The target is an AbrB/MazE/SpoVT family DNA-binding domain-containing protein, or possibly one domain of it, and the binder is a 114-residue nanobody, numbered sequentially along its chain.

Target sequence: MPLTEEVTFKACLQKGNRVQVPKAVRWRFRLESNQVLRVMVCPVDVRMSWETFYGRMDKSGRITIPKLTLSLLQNRARQQTLTGAAMEVTLEPT

Starting nanobody: DVQLQESGGGLVQAGGSLRLSCAASGSNAFSRAAGWWRQAPGKEREFVARILRRRYTYLADSVKGRFTISIDSAENTLALQMNRLKPEDTAVYYCFAYQNTNYWGQGTQVTVSS

Backbone model:
């Protein structure tokens, strides 16, 4: 189902640059695998800094953050990696 | 492009209140993310508060319970209500908005005297 409103959740950045969309969110909004989502992300513990990308949710409910997007966030955070960091993730209506 | 202009700064005694406003030139300027940063003399800019999707607020620990961030959609303004002000709140306060990039205002001075 296309999103009709935004939803925000926290997720840890996993290896392979993935974030897990919670089962409750996927069920509430009837999100489907391979659905294109507009994603806005911000590392929780760093200076408030956002990046936006379009991503597809895989069969396990994960979205991969593009390498360029992560590089911009890591540079602003002055971090060599954000793996394991808490991310604030917002899915926006398109 | 988004143009941002802050107002409402000034001199206030400790314990007092001020309300900052930020006017935007675009009607959707605050639709994604918007907020306030501040910079005291000789210090780096410090995050104060942000509002996400006109709804979800997050405030720095140093201002929680004292400051409130809001948007007046009818007037297309972002506001920061600052209560129980302390001398350490003295700074230039900057409005920002995120769309495809960050947009910044010129800043407004807030001075809190003992």

The site spans strands and loops of the target. The strands present T8, R38, M40, E51, T52, E88, T90 and E92, the loops add E6, V46, R47, M48, W50 and R78, and a helix contributes R76. The surface thus mixes hydrophobic side chains with charges of both signs. Every structure and every effect on binding described here is computed, not measured. Each design mutates the parent sequence, meaning the best binder up to that point, and is compared with it.

Against the target, the R32E+R55Y form is predicted to perform far worse than the parent sequence. The binder's R32, in CDR1, lies against target M40 and T52, hydrogen-bonds to T52 and forms a salt bridge with E92, although it sits near the like charge of R38. Its R55, in CDR2, pairs with target E6. The mutant has no reliable docked position. Glutamate could repel E92 and tyrosine cannot replace a positive charge, so either mutation may be responsible.

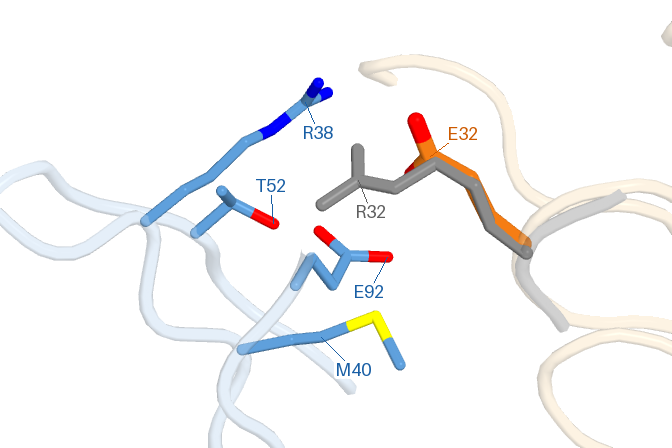
R32E overlaid on the parent pose, with the old side chain gray, the new one orange, and target R38, M40, T52 and E92 blue. Each close-up shows one of several predicted models, with close polar atoms joined by dashes; the text counts only contacts that most of the models share.

Carrying R54F, the modelled complex appears much less stable than the parent's. The binder's R54, in CDR2, holds no lasting contact with the target, yet phenylalanine here leaves the docking uncertain. The contacts do not explain this loss.

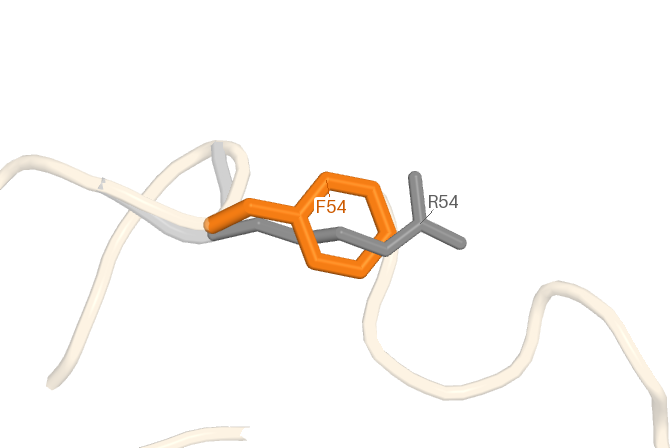
R54F overlaid on the parent pose, with no target residue near enough to draw.

With L52E+R53S, the nanobody is expected to bind far more weakly than the parent sequence. In CDR2, L52 rests on target M40, while R53 forms salt bridges with target E6 and E92. No convincing binding mode remains. Together the mutations remove a hydrophobic contact and make the loop more negative, which probably suits this acidic part of the site poorly.

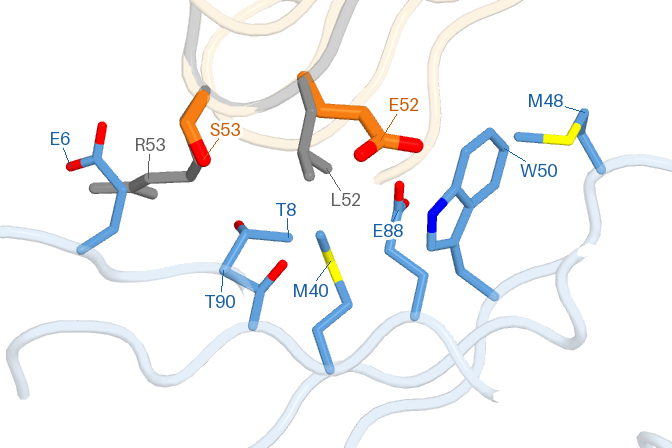
L52E and R53S overlaid on the parent pose near target E6, T8, M40 and T90.

R50I leaves the binder severely impaired in predicted binding. R50 of CDR2 lies against target W50 and forms a salt bridge with target E88, and the mutant cannot be placed with confidence. Arginine can lay its flat, charged end on an aromatic ring while also pairing with an acid. Isoleucine is shorter and uncharged, and presumably cannot fill this double role.

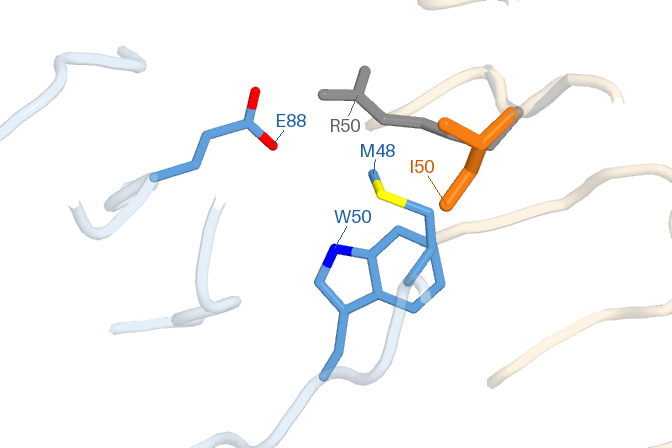
R50I overlaid on the parent pose beside target M48, W50 and E88.

R32L+Y56R seems, by prediction, to hurt binding badly. Leucine could keep hydrophobic contact with target M40, but it offers neither R32's hydrogen bond to T52 nor its salt bridge with E92. The binder's Y56, in CDR2, only grazes target E6 and T8. With the complex now ill defined, the share of each mutation is unknown.

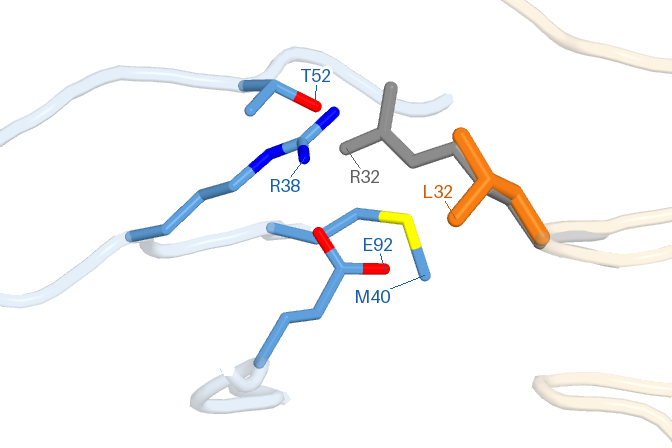
R32L overlaid on the parent pose among target R38, M40, T52 and E92.

The computed verdict on L52I+R53L+Y98W is a greatly impaired binder. Y98, in CDR3, nestles against target M40, W50 and E51 and hydrogen-bonds to both the backbone and side chain of T52. Tryptophan is bulkier and lacks the hydroxyl. Meanwhile R53L removes the charge that pairs with target E6 and E92, and L52I reshapes the side chain facing M40. Any of these could explain why no dependable pose emerges.

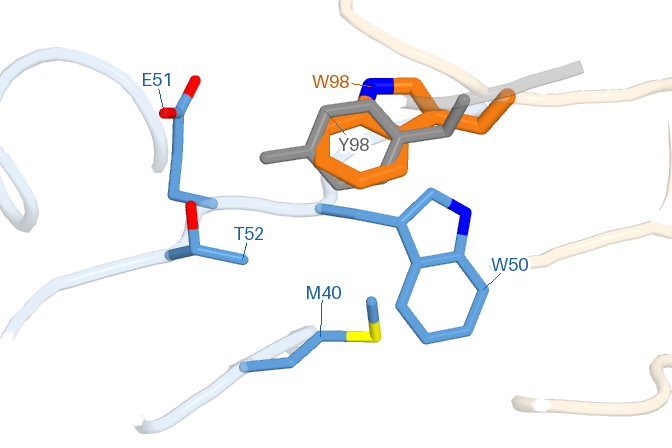
Y98W beside target M40, W50, E51 and T52.

The A33T+Y98F form is predicted to fall far short of the parent sequence. The binder's A33, in CDR1, touches target W50, and threonine brings a polar group to that ring. Phenylalanine keeps the ring of Y98 but drops the hydroxyl available for bonding to target T52. The docking becomes unreliable, which fits a role for that hydroxyl without isolating it.

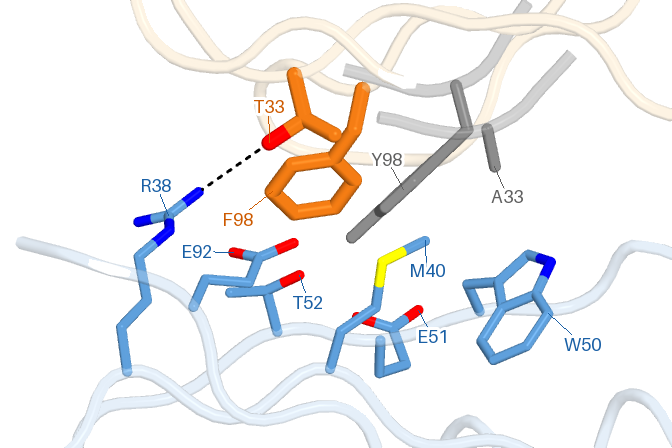
Y98F and A33T near target M40, W50, E51 and T52.

With S31G+R54L+Y58F, the computed complex looks much less stable than the parent's. Neither S31 in CDR1 nor R54 and Y58 in CDR2 keep steady hold of the target, so lost contacts do not account for the uncertain pose. Like R54F, this design puts a hydrophobic side chain at binder position 54, although the other mutations may also contribute.

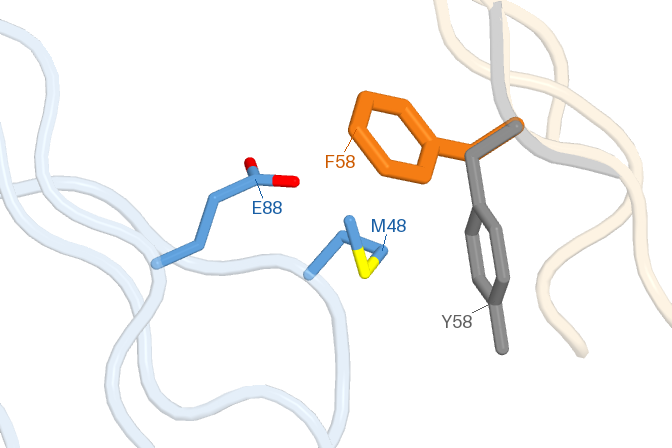
Y58F overlaid on the parent pose near target M48 and E88.

Carrying R50F+F96V, the nanobody is expected to bind far worse than the parent sequence. Its R50 and the CDR3 residue F96 both lean on target W50, and the mutant finds no settled position. Phenylalanine at 50 cannot pair with target E88, and valine at 96 offers the tryptophan less surface, so both changes are plausible causes.

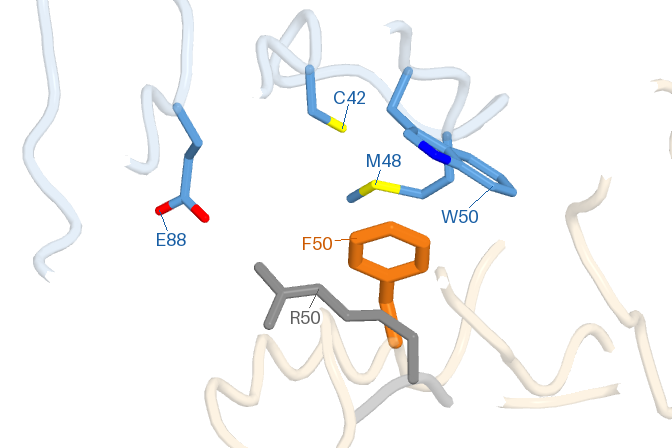
R50F beside target C42, M48, W50 and E88.

N28T+A33V+Y58L improves predicted binding over the parent sequence. Where the binder's A33 reaches only target W50, V33 contacts both W50 and M40, so its extra methyl groups probably fill the hydrophobic surface more completely. Positions 28, in CDR1, and 58 make no steady contact before or after. Valine is the most visible explanation, but it is not tested alone, and all three mutations pass into the new parent sequence.

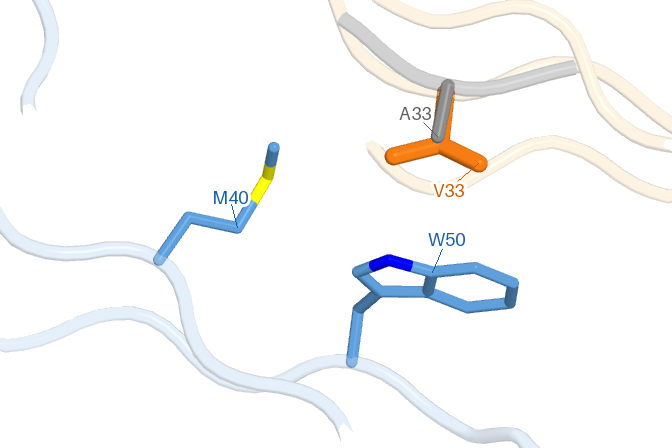
A33V beside target M40 and W50.

R32H+R50V+R53N appears highly damaging to modelled binding. In the parent, these arginines pair with target acids: R32 with E92, R50 with E88, and R53 with E6 and E92. Their replacements are shorter and largely uncharged, and no trustworthy pose is found. Losing the charge pairing is a likely cause, though the arginines cannot be ranked from this design.

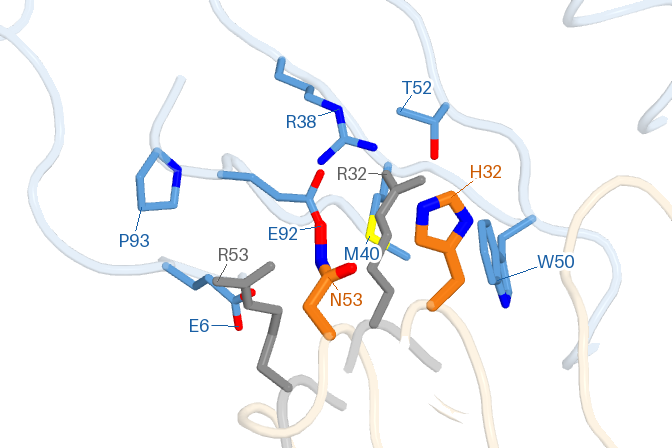
R53N and R32H near target E6, R38, T52 and E92.

R32Y+V33A gives a much poorer binder by prediction. Tyrosine cannot form R32's salt bridge with target E92, and alanine gives back the bulk with which V33 reaches target M40. The docking is again unresolved. Since the starting nanobody docks with A33, suspicion falls more on R32Y, though both may matter.

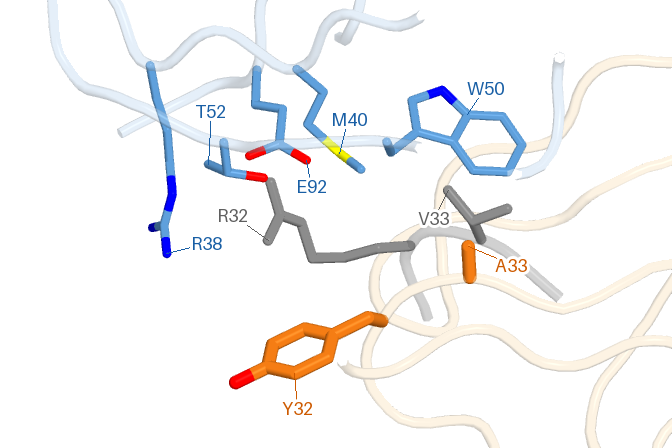
R32Y and V33A among target R38, M40, W50, T52 and E92.

Against the target, the R54S form is predicted to outperform the parent sequence. Unlike R54, the binder's S54 sits against target E6 and hydrogen-bonds to it through both backbone and side chain. Its neighbors adjust: Y56 comes to rest on target T8, while R53 gives up its salt bridges with E6 and E92. A small polar residue seems to let CDR2 approach the glutamate closely, which would also fit the poor showing of phenylalanine and leucine here. R54S joins the parent sequence.

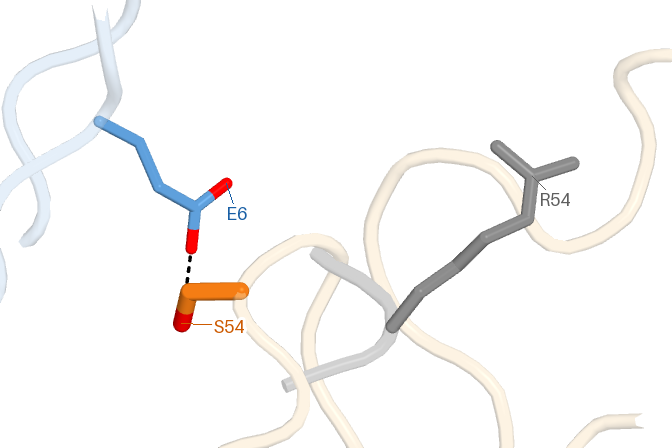
R54S beside target E6, with the earlier binder overlaid on the new pose.

Carrying Y56S+N100D, the modelled complex appears more stable than the parent's. Serine gives up the contact between binder Y56 and target T8, and position 100, in CDR3, has no steady partner as either asparagine or aspartate. The contacts do not explain the gain, but they suggest that the ring at 56 is dispensable. Both mutations are carried forward.

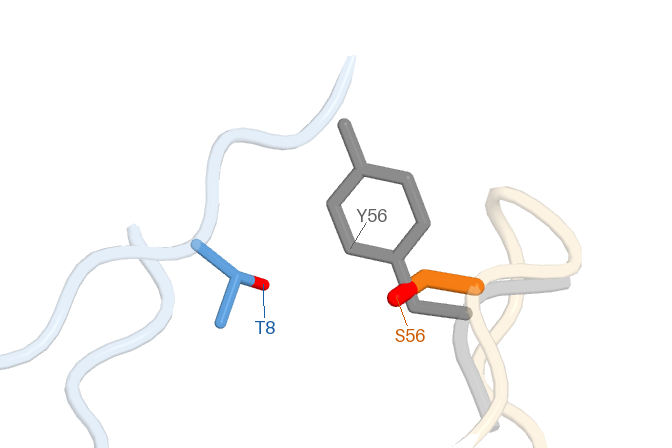
Y56S near target T8.

With L52A, the nanobody is expected to bind far worse than the parent sequence. The binder's L52 now rests on target T8, whereas alanine loses that contact and only brushes E6. This lone mutation suggests that leucine's bulk is needed to fill the space against the target's strand.

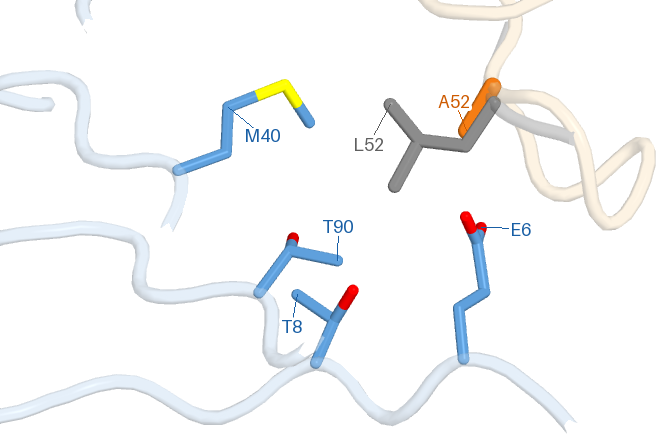
L52A near target E6, T8, M40 and T90.

S54G+F96I leaves predicted binding heavily impaired. Glycine at 54 loses the hydrogen bonds to target E6, while I96 keeps contact with target W50 and adds M48. Binder R53 and R55 regain salt bridges, to E92 and E6 respectively, and R32 no longer lies snugly on target T52. The new contacts apparently fail to compensate for the loss of the serine, the aromatic ring, or both.

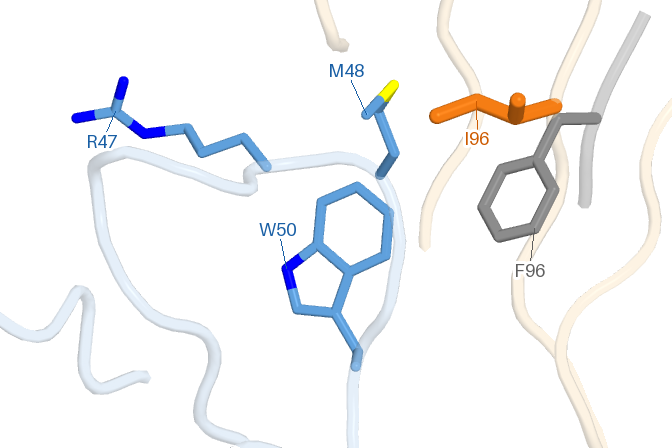
F96I beside target R47, M48 and W50.

V33I+L52F seems, in the computed complex, to hurt binding greatly. I33 touches target M40 and W50 just as valine does, but F52 leaves target T8 for E6 and T90, and the whole binder shifts. Binder S54, S56 and F96 gain contacts with target E5, E6 and M48, respectively. However, R32 eases away from target T52, and the framework residue E44 loses its salt bridges with target R47 and R78. Added bulk at either mutated position may push the nanobody out of register.

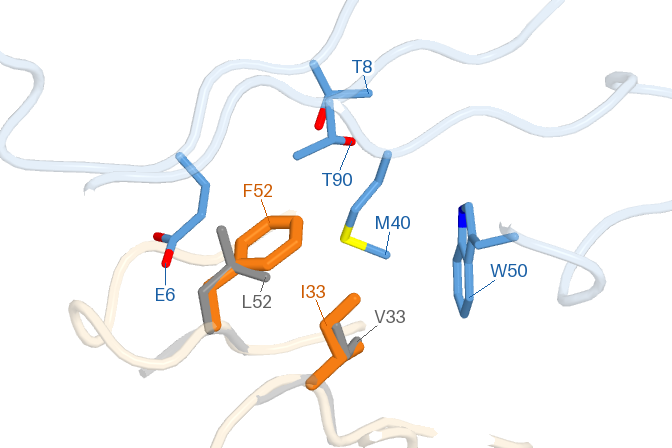
L52F and V33I near target E6, T8, M40, W50 and T90, with the earlier binder overlaid on the new pose.

The predicted verdict on L58F+F96Y is a roughly equivalent binder. L58 only skims target M48 and E88, whereas F58 settles against V44 and M48. Y96 keeps the aromatic contact with target W50, while binder R32 loses its close fit on target T52. Both rings appear tolerated, with gains and losses perhaps cancelling, and the parent sequence is retained.

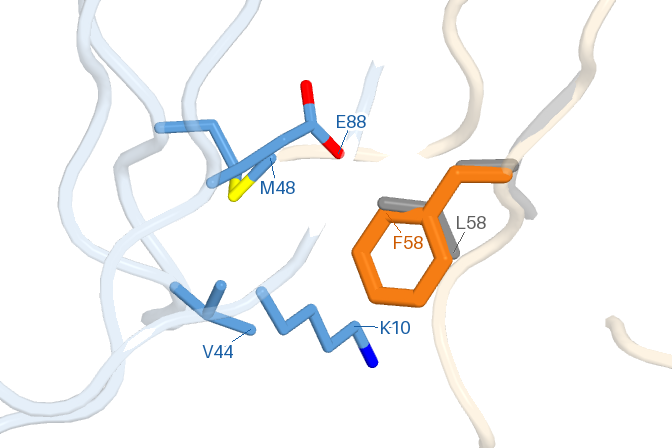
L58F near target K10, V44, M48 and E88.

The L52D form is predicted to perform far worse than the parent sequence. Aspartate gives up leucine's contact with target T8 and places a negative charge near target E6. Binder S54 loses its side-chain hydrogen bond and close fit to E6, although R53 returns to touch E6 and pair with E92. Repulsion probably adds to the cost of losing leucine's bulk.

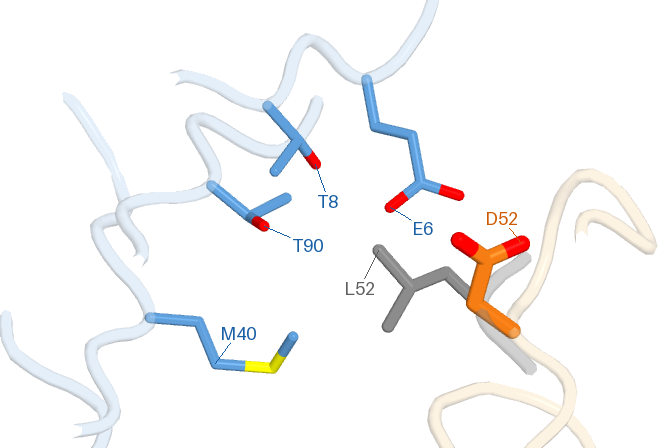
L52D near target E6, T8, M40 and T90.

The best design overall carries N28T+A33V+R54S+Y56S+Y58L+N100D. It is predicted to bind far better than the starting nanobody, with a confidently modelled interface.

Final nanobody: DVQLQESGGGLVQAGGSLRLSCAASGSTAFSRVAGWWRQAPGKEREFVARILRSRSTLLADSVKGRFTISIDSAENTLALQMNRLKPEDTAVYYCFAYQDTNYWGQGTQVTVSS

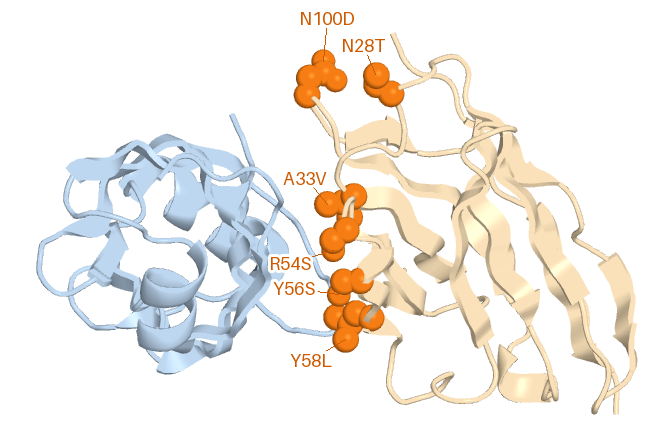
The final complex, with the target pale blue, the binder pale orange, and side chains that differ from the start as orange spheres.

The predictions favor a binder that covers the target's M40 and W50 with well-fitted hydrophobic side chains: valine at 33, an aromatic ring at 96, and tyrosine at 98, which also hydrogen-bonds to target T52. Around this center they favor arginines at 32 and 50, paired with target E92 and E88, leucine at 52 against target T8, and a small polar serine at 54 for target E6. The framework extends the modelled interface, with W37 on target R47 and M48, F47 on M48 and bonded backbone to backbone with V46, and E44 paired with R47 and R78, although none of these is tested by mutation.

Single mutations argue most clearly against isoleucine at binder position 50, alanine or aspartate at 52, and phenylalanine at 54. Combined mutations also caution against replacing R32 or Y98, while positions 56 and 58 appear more permissive. Overall, the predictions favor close fit and matched charges over added bulk or extra contacts.